Mutating a nanobody against a Nitrosomonas PqqD family chaperone

The target was the HPr-rel-A system PqqD family peptide chaperone of Nitrosomonas sp.

Target sequence: MVEGFYPTQAHYSSFVEECWKTLNYGSLIIEEWDGEFTVFQPDAGKTHYLNEMSVQILIYIENNAPAALSTADICDYLVKKFQLQTDTAFPKQINKTLRRFDELGLVKQIS

Starting nanobody, numbered sequentially rather than by an antibody scheme: QVQLVESGGGVVQAGGSLRLSCAASGSTDDINIVAWYRQAPGNVRRLVAAINLDNGATNYEDSVRGRFTISRDNAENTVSLQMNSLKPEDTAIYYCNVKGPLRRGRRREESWGQGTQVTVSS

Modelled complex:
């Protein structure tokens, strides 16, 4: 049901100002192990253990590079991709994940 | 596999212009990003400009912003780099690079051209 699938609160507009871009430019190596993922950054020599949602965020950012994506853009993608029923806490949770990625050197906040 | 051929390099005086082209052949229907890199003698290869073929977004190194333009020629299935207001510090070998989409469980496909020399004399 398409109508019930899209959140009527596409007003994630409060998160349109925080934008993110990749730091990896196609160098990430992602391996799947029984529903969990390792993400290796060859240039940094770092390995990260991520769940599927986190990996899908990275893939989305990488495949839209060099475009910057807002937290709102990423939330809209995830809601559609995972057919989520979300509340007002969801964008904050995704934004926290993106800030964590920034701290780890996986993405960079540009606004 | 994708095969890349760069063209358009040469020698030009400062202030002049050149247009580089990157022609792709082979398995070209799975290209996500096309980029130009350059490498000056004694330096690492650095990104100059990129274009995402799926969404049209572009990005440029700060030193070339406003002077260089990356564009797609839909009629010729090529990507070009228009280089205006050239400076001696733009002297380098310029390489075309293509990347396929990132997918879980496989390496991102990547191909490089052989490079074309650009020399800007003062």
């Amino acid at each position: 049901m398409v109508e019930g699938f899209y959140p009527t609160q596409a007003h994630y507009s409060s998160f349109v100002e925080e934008c993110w871009k990749t730091l990896n430019y196609g160098s990430l190596i992602i391996e799947e192990w029984d529903g969990e993922f390792t993400v290796f950054q060859p240039d940094a020599g770092k390995t990260h253990y991520l769940n599927e949602m986190s990996v899908q965020i990275l893939i989305y950012i990488e495949n839209n590079a060099p475009a910057a994506l807002s937290t709102a853009d990423i939330c809209d993608y995830l809601v559609k991709k995972f057919q989520l029923q979300t509340d007002t806490a969801f964008p904050k949770q995704i934004n926290k994940t993106l800030r964590r990625f920034d701290e780890l050197g996986l993405v960079k906040q540009i606004s | 596999q994708v095969q890349l051929v760069e063209s358009g390099g040469g020698v030009v005086q400062a202030g002049g212009s050149l247009r580089l082209s990157c022609a792709a052949s082979g398995s070209t229907d799975d290209i996500n990003i096309v980029a130009w890199y350059r490498q000056a003698p004694g330096n690492v290869r650095r990104l100059v400009a990129a274009i995402n073929l799926d969404n049209g977004a572009t990005n440029y190194e700060d030193s070339v912003r406003g002077r260089f333009t990356i564009s797609r020629d839909n009629a010729e299935n090529t990507v070009s780099l228009q280089m205006n207001s050239l400076k001696p510090e733009d002297t380098a070998i310029y390489y075309c690079n293509v990347k396929g989409p990132l997918r879980r469980g496989r390496r991102r496909e990547e191909s490089w051209g052989q490079g074309t020399q650009v020399t800007v004399s003062s």

Binding was never measured; every structure and effect described here was computed.

Round 1. With the starting design as the current lead and baseline, mutating Asn52 to Lys in CDR2 sharply lowered predicted affinity. The asparagine had hydrogen-bonded to the backbone of target Asn63 and Ala65, where a helix gives way to a loop. The variant could not be placed reliably on the target. Lysine, long and charged, was probably a poor substitute for a short amide so close to the target's main chain.

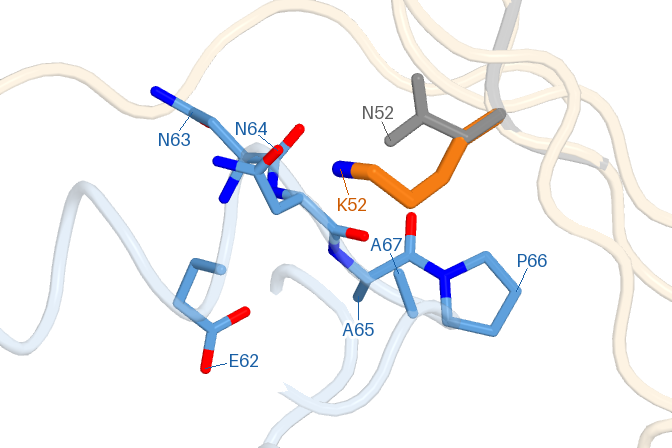
Asn52 to Lys, laid onto the earlier design's pose beside target Glu62 through Ala67, with the old side chain gray, the new one orange and target residues blue. In every panel, a dashed line is a polar contact in that particular model; the text counts only contacts that most of the models share.

Round 2. Predicted binding after mutating Asn32 to His in CDR1 was weaker than that of the current lead. Both residues rested against target Asn63 and hydrogen-bonded to its backbone, so the contacts did not explain the loss. The bulkier ring may have fitted less comfortably.

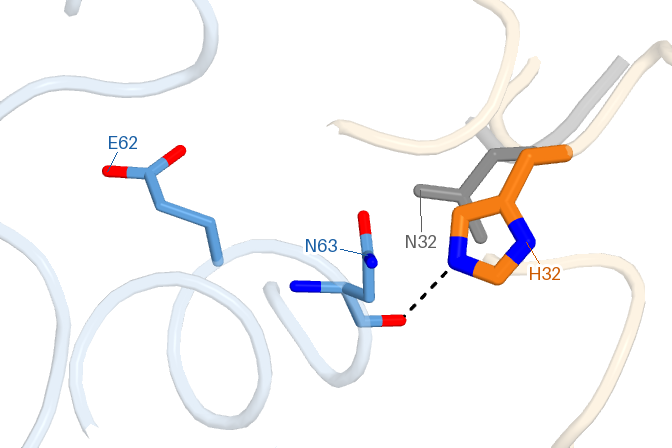
Asn32 to His, with target Glu62 and Asn63.

Round 3. The Ala57 to Ile variant in CDR2, set against the current lead, was modelled as a weaker binder. Alanine's methyl group lay against Pro66 and Ala67 in a target loop, and isoleucine met the same residues. Its extra hydrophobic bulk thus reached no new partner.

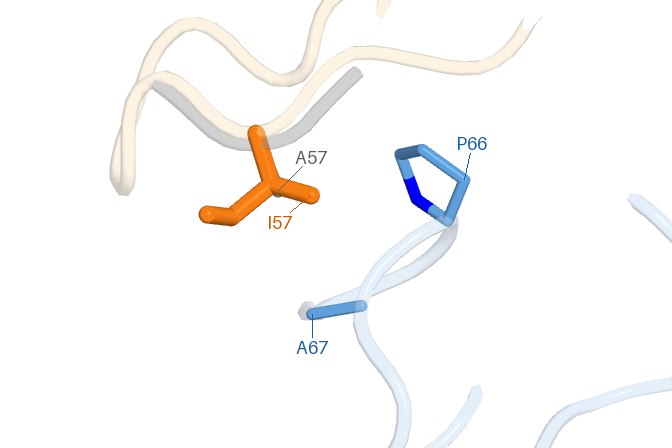
Ala57 to Ile, with target Pro66 and Ala67.

Round 4. When the binder carried Gly105 to Ile in CDR3, its predicted affinity held roughly steady. Glycine had formed a main-chain hydrogen bond with Ile30 on a target strand, whereas isoleucine only grazed Ile30 and Glu32. Binder Arg108 also exchanged its salt bridge with target Glu62 for a hydrogen bond to Asn63. These changes brought no net advantage, and the current lead was retained.

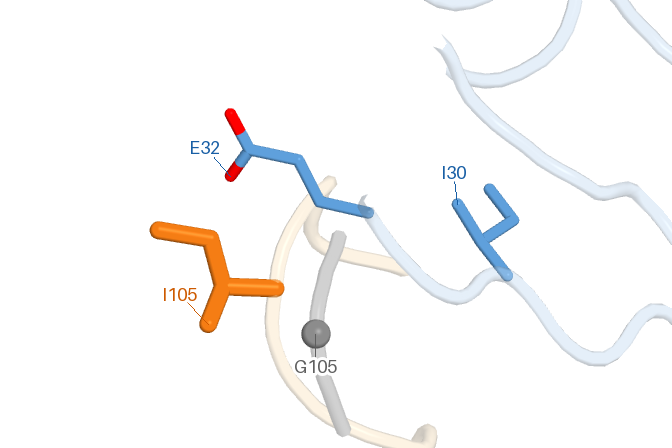
Gly105 to Ile, with target Ile30 and Glu32.

Round 5. On the prediction, Ala57 to Gly made binding much weaker than in the current lead, and no dependable bound arrangement emerged. Glycine lacks the methyl group that had touched target Pro66 and Ala67, and it makes a backbone more flexible. Either effect could have unsettled CDR2.

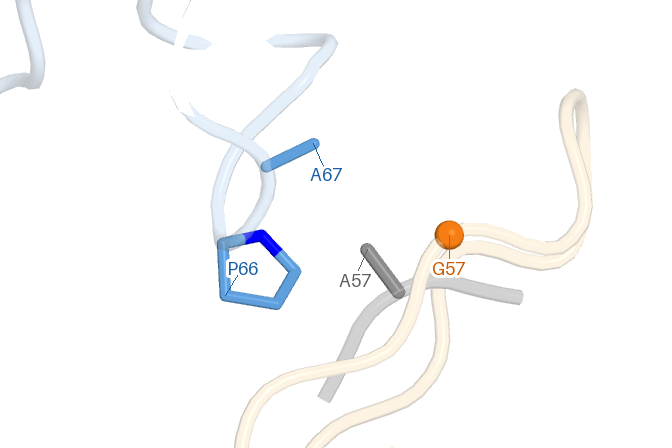
Ala57 to Gly, with target Pro66 and Ala67.

Round 6. Relative to the current lead, Ala57 to Leu greatly lowered predicted affinity. The alanine's contact with target Pro66 and Ala67 gave way to a complex too uncertain to interpret. Crowding was a plausible cause, although nothing in the contacts showed why leucine fared worse than its isomer isoleucine.

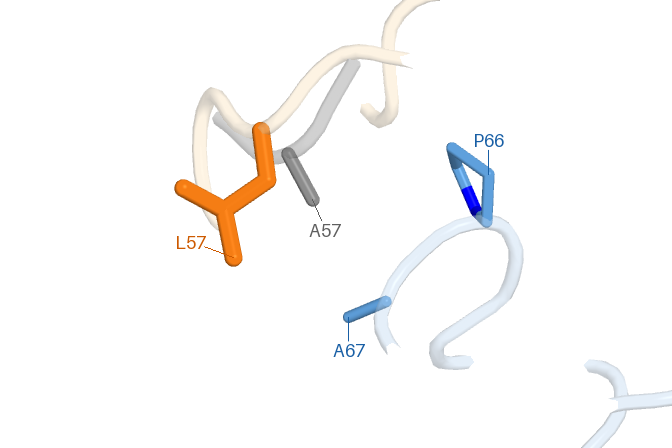
Ala57 to Leu, laid onto the earlier design's pose beside target Pro66 and Ala67.

Round 7. Computed binding after Asn55 to Met in CDR2 was weaker than that of the current lead. The asparagine had hydrogen-bonded to both the backbone and the side chain of target Asn64. Methionine lay against Asn64 and Ala67 but made neither bond. Nonpolar contact apparently did not compensate for the loss of a well-matched amide.

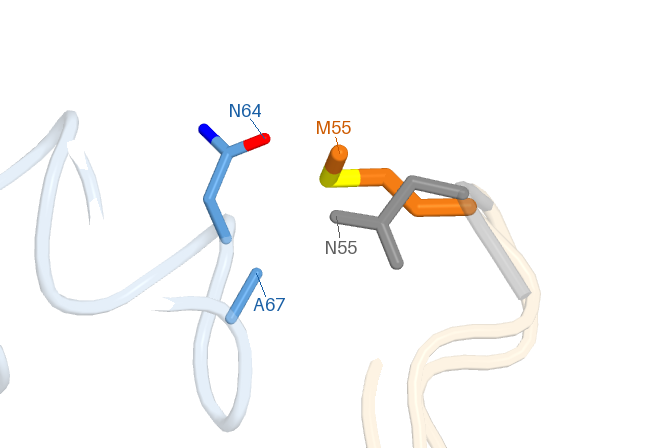
Asn55 to Met, with target Asn64 and Ala67.

Round 8. The Ala57 to Tyr variant was a weaker predicted binder than the current lead. Aromatic rings often stack well on proline, yet tyrosine simply met target Pro66 and Ala67, as alanine had. Together with the isoleucine and leucine results, this suggested that the site gave no reward for size.

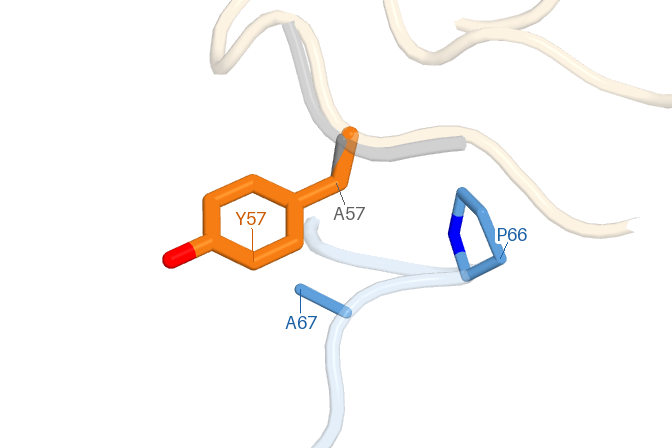
Ala57 to Tyr, with target Pro66 and Ala67.

Round 9. With Asn59 to Asp in CDR2, the binder's predicted affinity rose above that of the current lead. Aspartate, nearly identical to asparagine in shape, preserved the contact with target Pro66, and its negative charge added a salt bridge to Lys21 on a target strand. That pairing probably accounted for the gain, which came even though binder Gly105 lost its main-chain bond to target Ile30. The variant became the current lead.

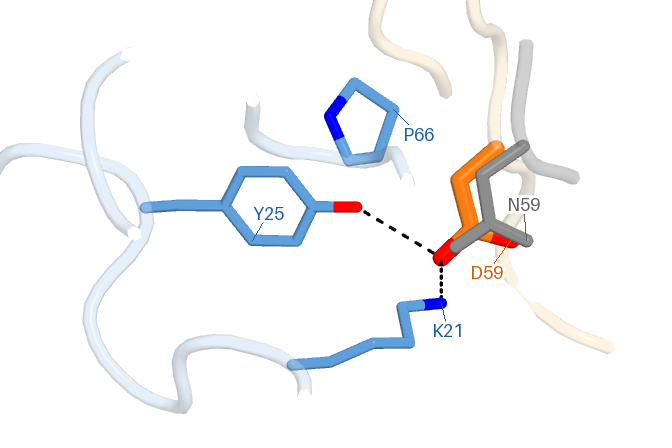
Asn59 to Asp, with target Lys21, Tyr25 and Pro66.

Round 10. In the model, Ala57 to Pro made binding weaker than in the current lead. Proline stayed against target Ala67 but left Pro66, and binder Asn55 lost its bond to the backbone of target Asn64. Binder Ala50 picked up contact with Pro66, and Gly105 regained its bond to target Ile30, but neither sufficed. Proline's constrained backbone may have shifted CDR2. Alanine, small without being as flexible as glycine, had fared better than every replacement.

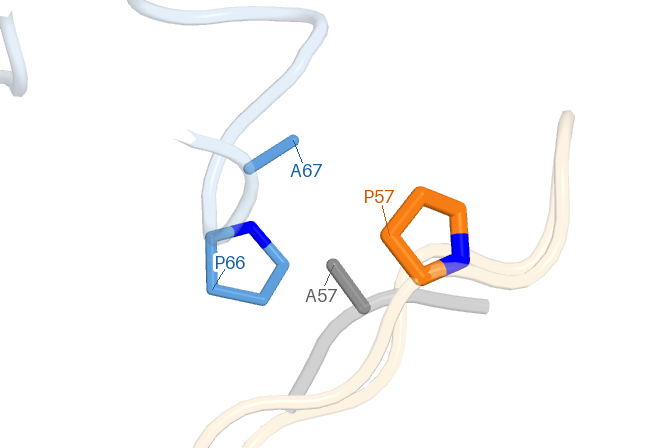
Ala57 to Pro, with target Pro66 and Ala67.

Round 11. Measured against the current lead as a computed baseline, Arg104 to Ile in CDR3 raised predicted affinity. Arginine had touched target Phe37 and formed a salt bridge with target Glu52. Isoleucine gave up that bridge but settled among target Ile30, Phe37, Val55 and Ile59, a nonpolar patch formed by strands and a helix. A branched hydrocarbon presumably suited this surface better than a charged group did.
Elsewhere, binder Leu102 gained contact with target Leu28, Gly105 recovered its bond to Ile30, and Lys99 lost touch with target Gly26. The variant, carrying both Asp59 and Ile104, became the current lead.

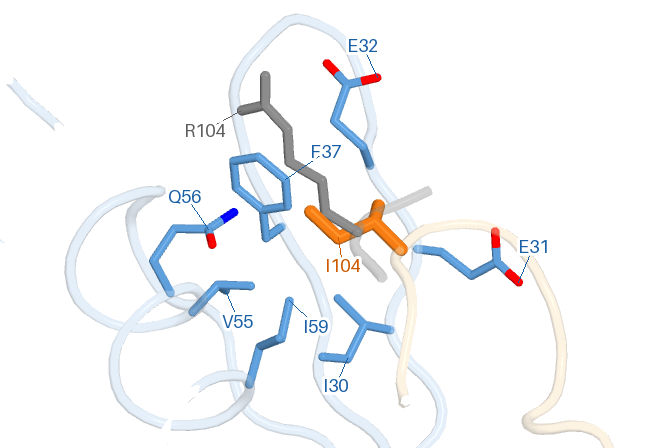
Arg104 to Ile, with target residues including Ile30, Phe37, Val55 and Ile59.

Round 12. Predicted binding after Leu102 to Gly in CDR3 was weaker than that of the current lead. Leucine had nestled against target Leu28, Ile30, Ile59 and Glu62. Glycine kept the main-chain hydrogen bond to target Asn63 but lost all of this packing, implying that the leucine side chain contributed by covering largely nonpolar surface.

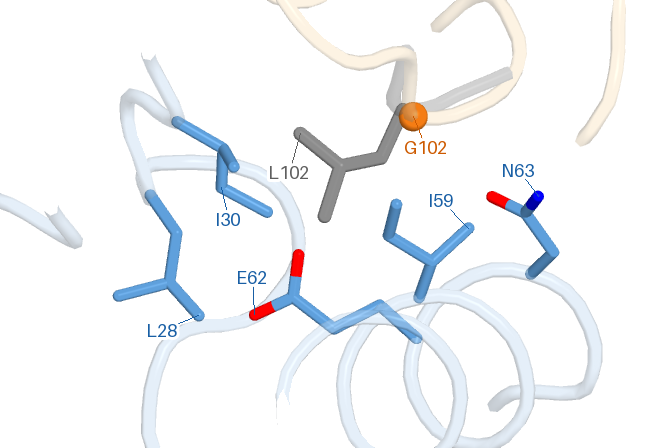
Leu102 to Gly, with target Leu28, Ile30, Ile59, Glu62 and Asn63.

Round 13. The Arg103 to Lys variant in CDR3 was modelled as about equivalent to the current lead in binding, and was not adopted. Both side chains are long and positive, and each only brushed target Ile30. Although it lay between Leu102 and Ile104, this binder residue seemed to take little part in the interface.

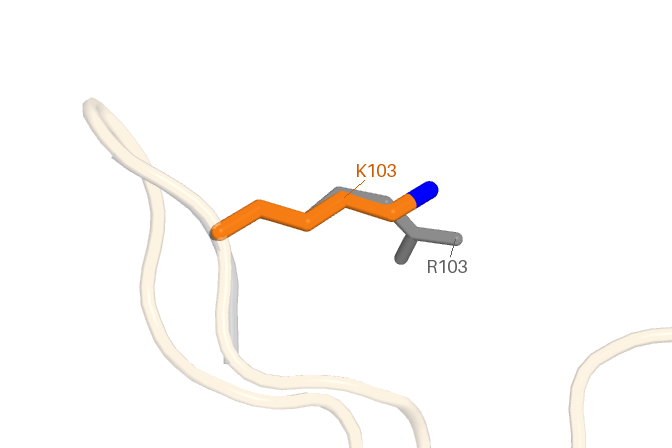
Arg103 to Lys, with no target residue near enough to be drawn.

Round 14. When the binder carried Ile104 to His, its predicted affinity fell far below that of the current lead. Histidine still reached target Ile30, Phe37 and Ile59, but not Val55. Binder Leu102 lost contact with target Leu28, while Lys99 regained Gly26. A flat, polar ring probably matched the hydrophobic patch poorly. As with arginine, touching the patch appeared less useful than filling it with hydrocarbon.

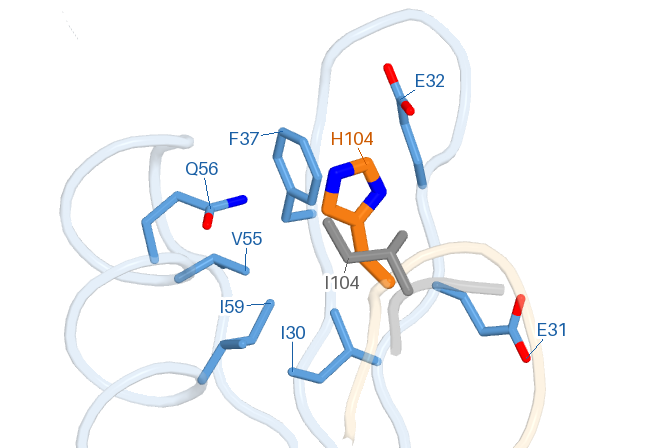
Ile104 to His, with target residues including Ile30, Phe37, Val55 and Ile59.

Round 15. On the prediction, Arg107 to Gln in CDR3 made binding essentially no different, and the current lead stood. Arginine had made only glancing contact with target Ile29, and glutamine had no consistent partner on the target. Neither that contact nor the positive charge appeared to matter much.

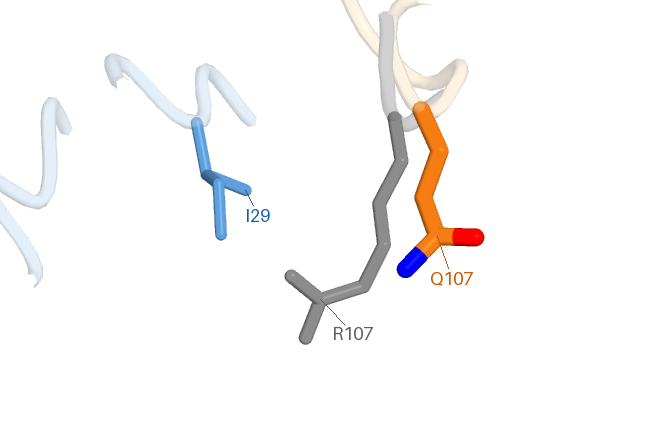
Arg107 to Gln, with target Ile29.

Round 16. Compared with the current lead, Gly105 to Trp lowered predicted affinity. Tryptophan retained the main-chain bond to target Ile30 and added contact with target Glu31, Glu32 and Trp33, so no lost interaction explained the result. Laying a large ring against acidic residues may have been costly. Since isoleucine had been tolerated in an earlier lead, the position did not seem to demand glycine strictly.

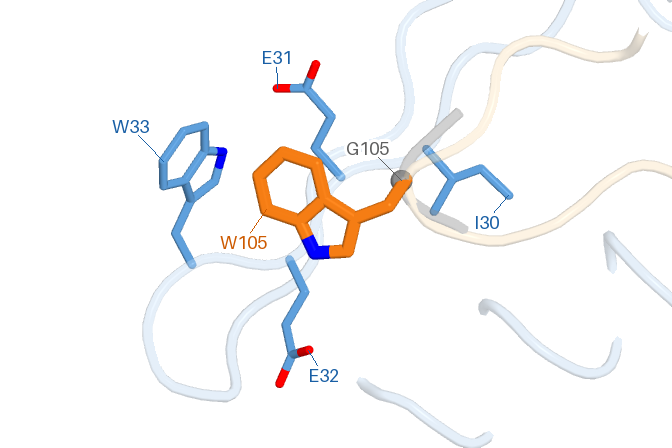
Gly105 to Trp, with target Ile30, Glu31, Glu32 and Trp33.

Round 17. Computed binding after Thr58 to Met in CDR2 was about the same as that of the current lead, which was kept. Threonine lay at the very edge of target Pro66, and the longer, less polar methionine engaged it no further. The side chain probably pointed away from the interface.

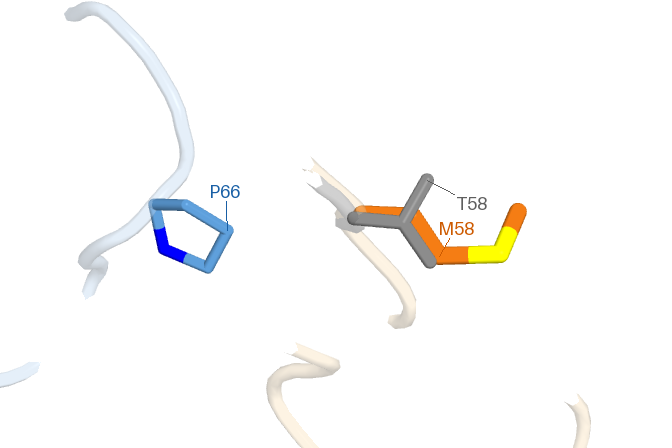
Thr58 to Met, with target Pro66.

Round 18. The Asn52 to Leu variant, set against the current lead, was a much weaker predicted binder. Leucine resembles asparagine in size but has no polar side-chain atoms. It lost the bonds to the backbone of target Asn63 and Ala65 and leaned on Asn64 instead of Ala65. Binder Asn55 also lost its bonds to Asn64, and binder Asn32 its packing against Asn63.
New contacts from binder Ala50 to target Pro66, Ile104 to Glu31 and Arg108 to the Glu62 backbone did not compensate. Taken with the lysine result, this suggested that the amide of Asn52 held the neighbouring interactions in register.

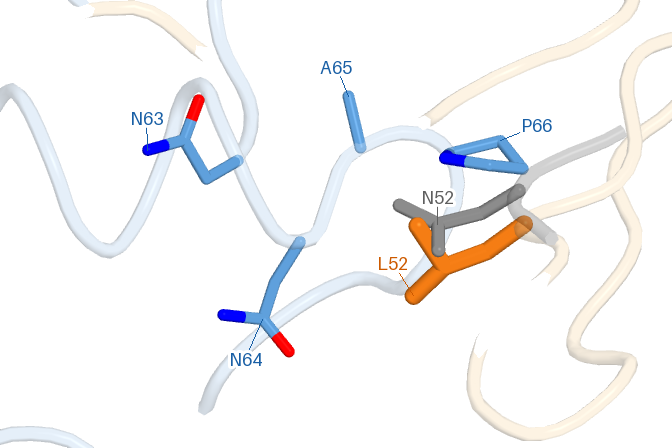
Asn52 to Leu, with target Asn63, Asn64, Ala65 and Pro66.

The best design overall came from round 11 and combined Asn59 to Asp with Arg104 to Ile. It was predicted to bind far better than the starting nanobody, with a confidently modelled interface.

Final sequence: QVQLVESGGGVVQAGGSLRLSCAASGSTDDINIVAWYRQAPGNVRRLVAAINLDNGATDYEDSVRGRFTISRDNAENTVSLQMNSLKPEDTAIYYCNVKGPLRIGRRREESWGQGTQVTVSS

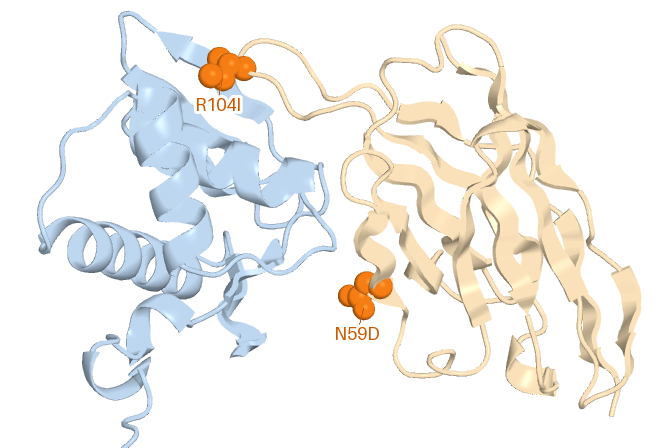
The whole final complex, with the target pale blue, the binder pale orange and the side chains that differ from the start as orange spheres.

Against this target, the predictions favored aliphatic side chains at binder positions 102 and 104, with leucine and isoleucine covering the surface formed by target Leu28, Ile30, Phe37, Val55 and Ile59. Along target Asn63 to Ala65, they favored short amides, namely binder Asn32, Asn55 and especially Asn52. Alanine was preferred at binder position 57, against target Pro66 and Ala67, and aspartate at binder position 59, opposite target Lys21.

In the final model, binder Ile33, Leu47, Ala50 and Lys99 also lay against target Tyr25, and Arg108 paired with target Glu62, although none of these positions was tested. Binder positions 58, 103 and 107 were indifferent to the substitutions tried.

The predictions argued against replacing the asparagines at binder positions 32, 52 and 55, and against glycine, proline or bulk at 57. They likewise disfavored removing the side chain at 102, a polar or charged residue at 104, and tryptophan at 105. Added contact was favored when its chemistry matched the target surface, whereas added size alone was not.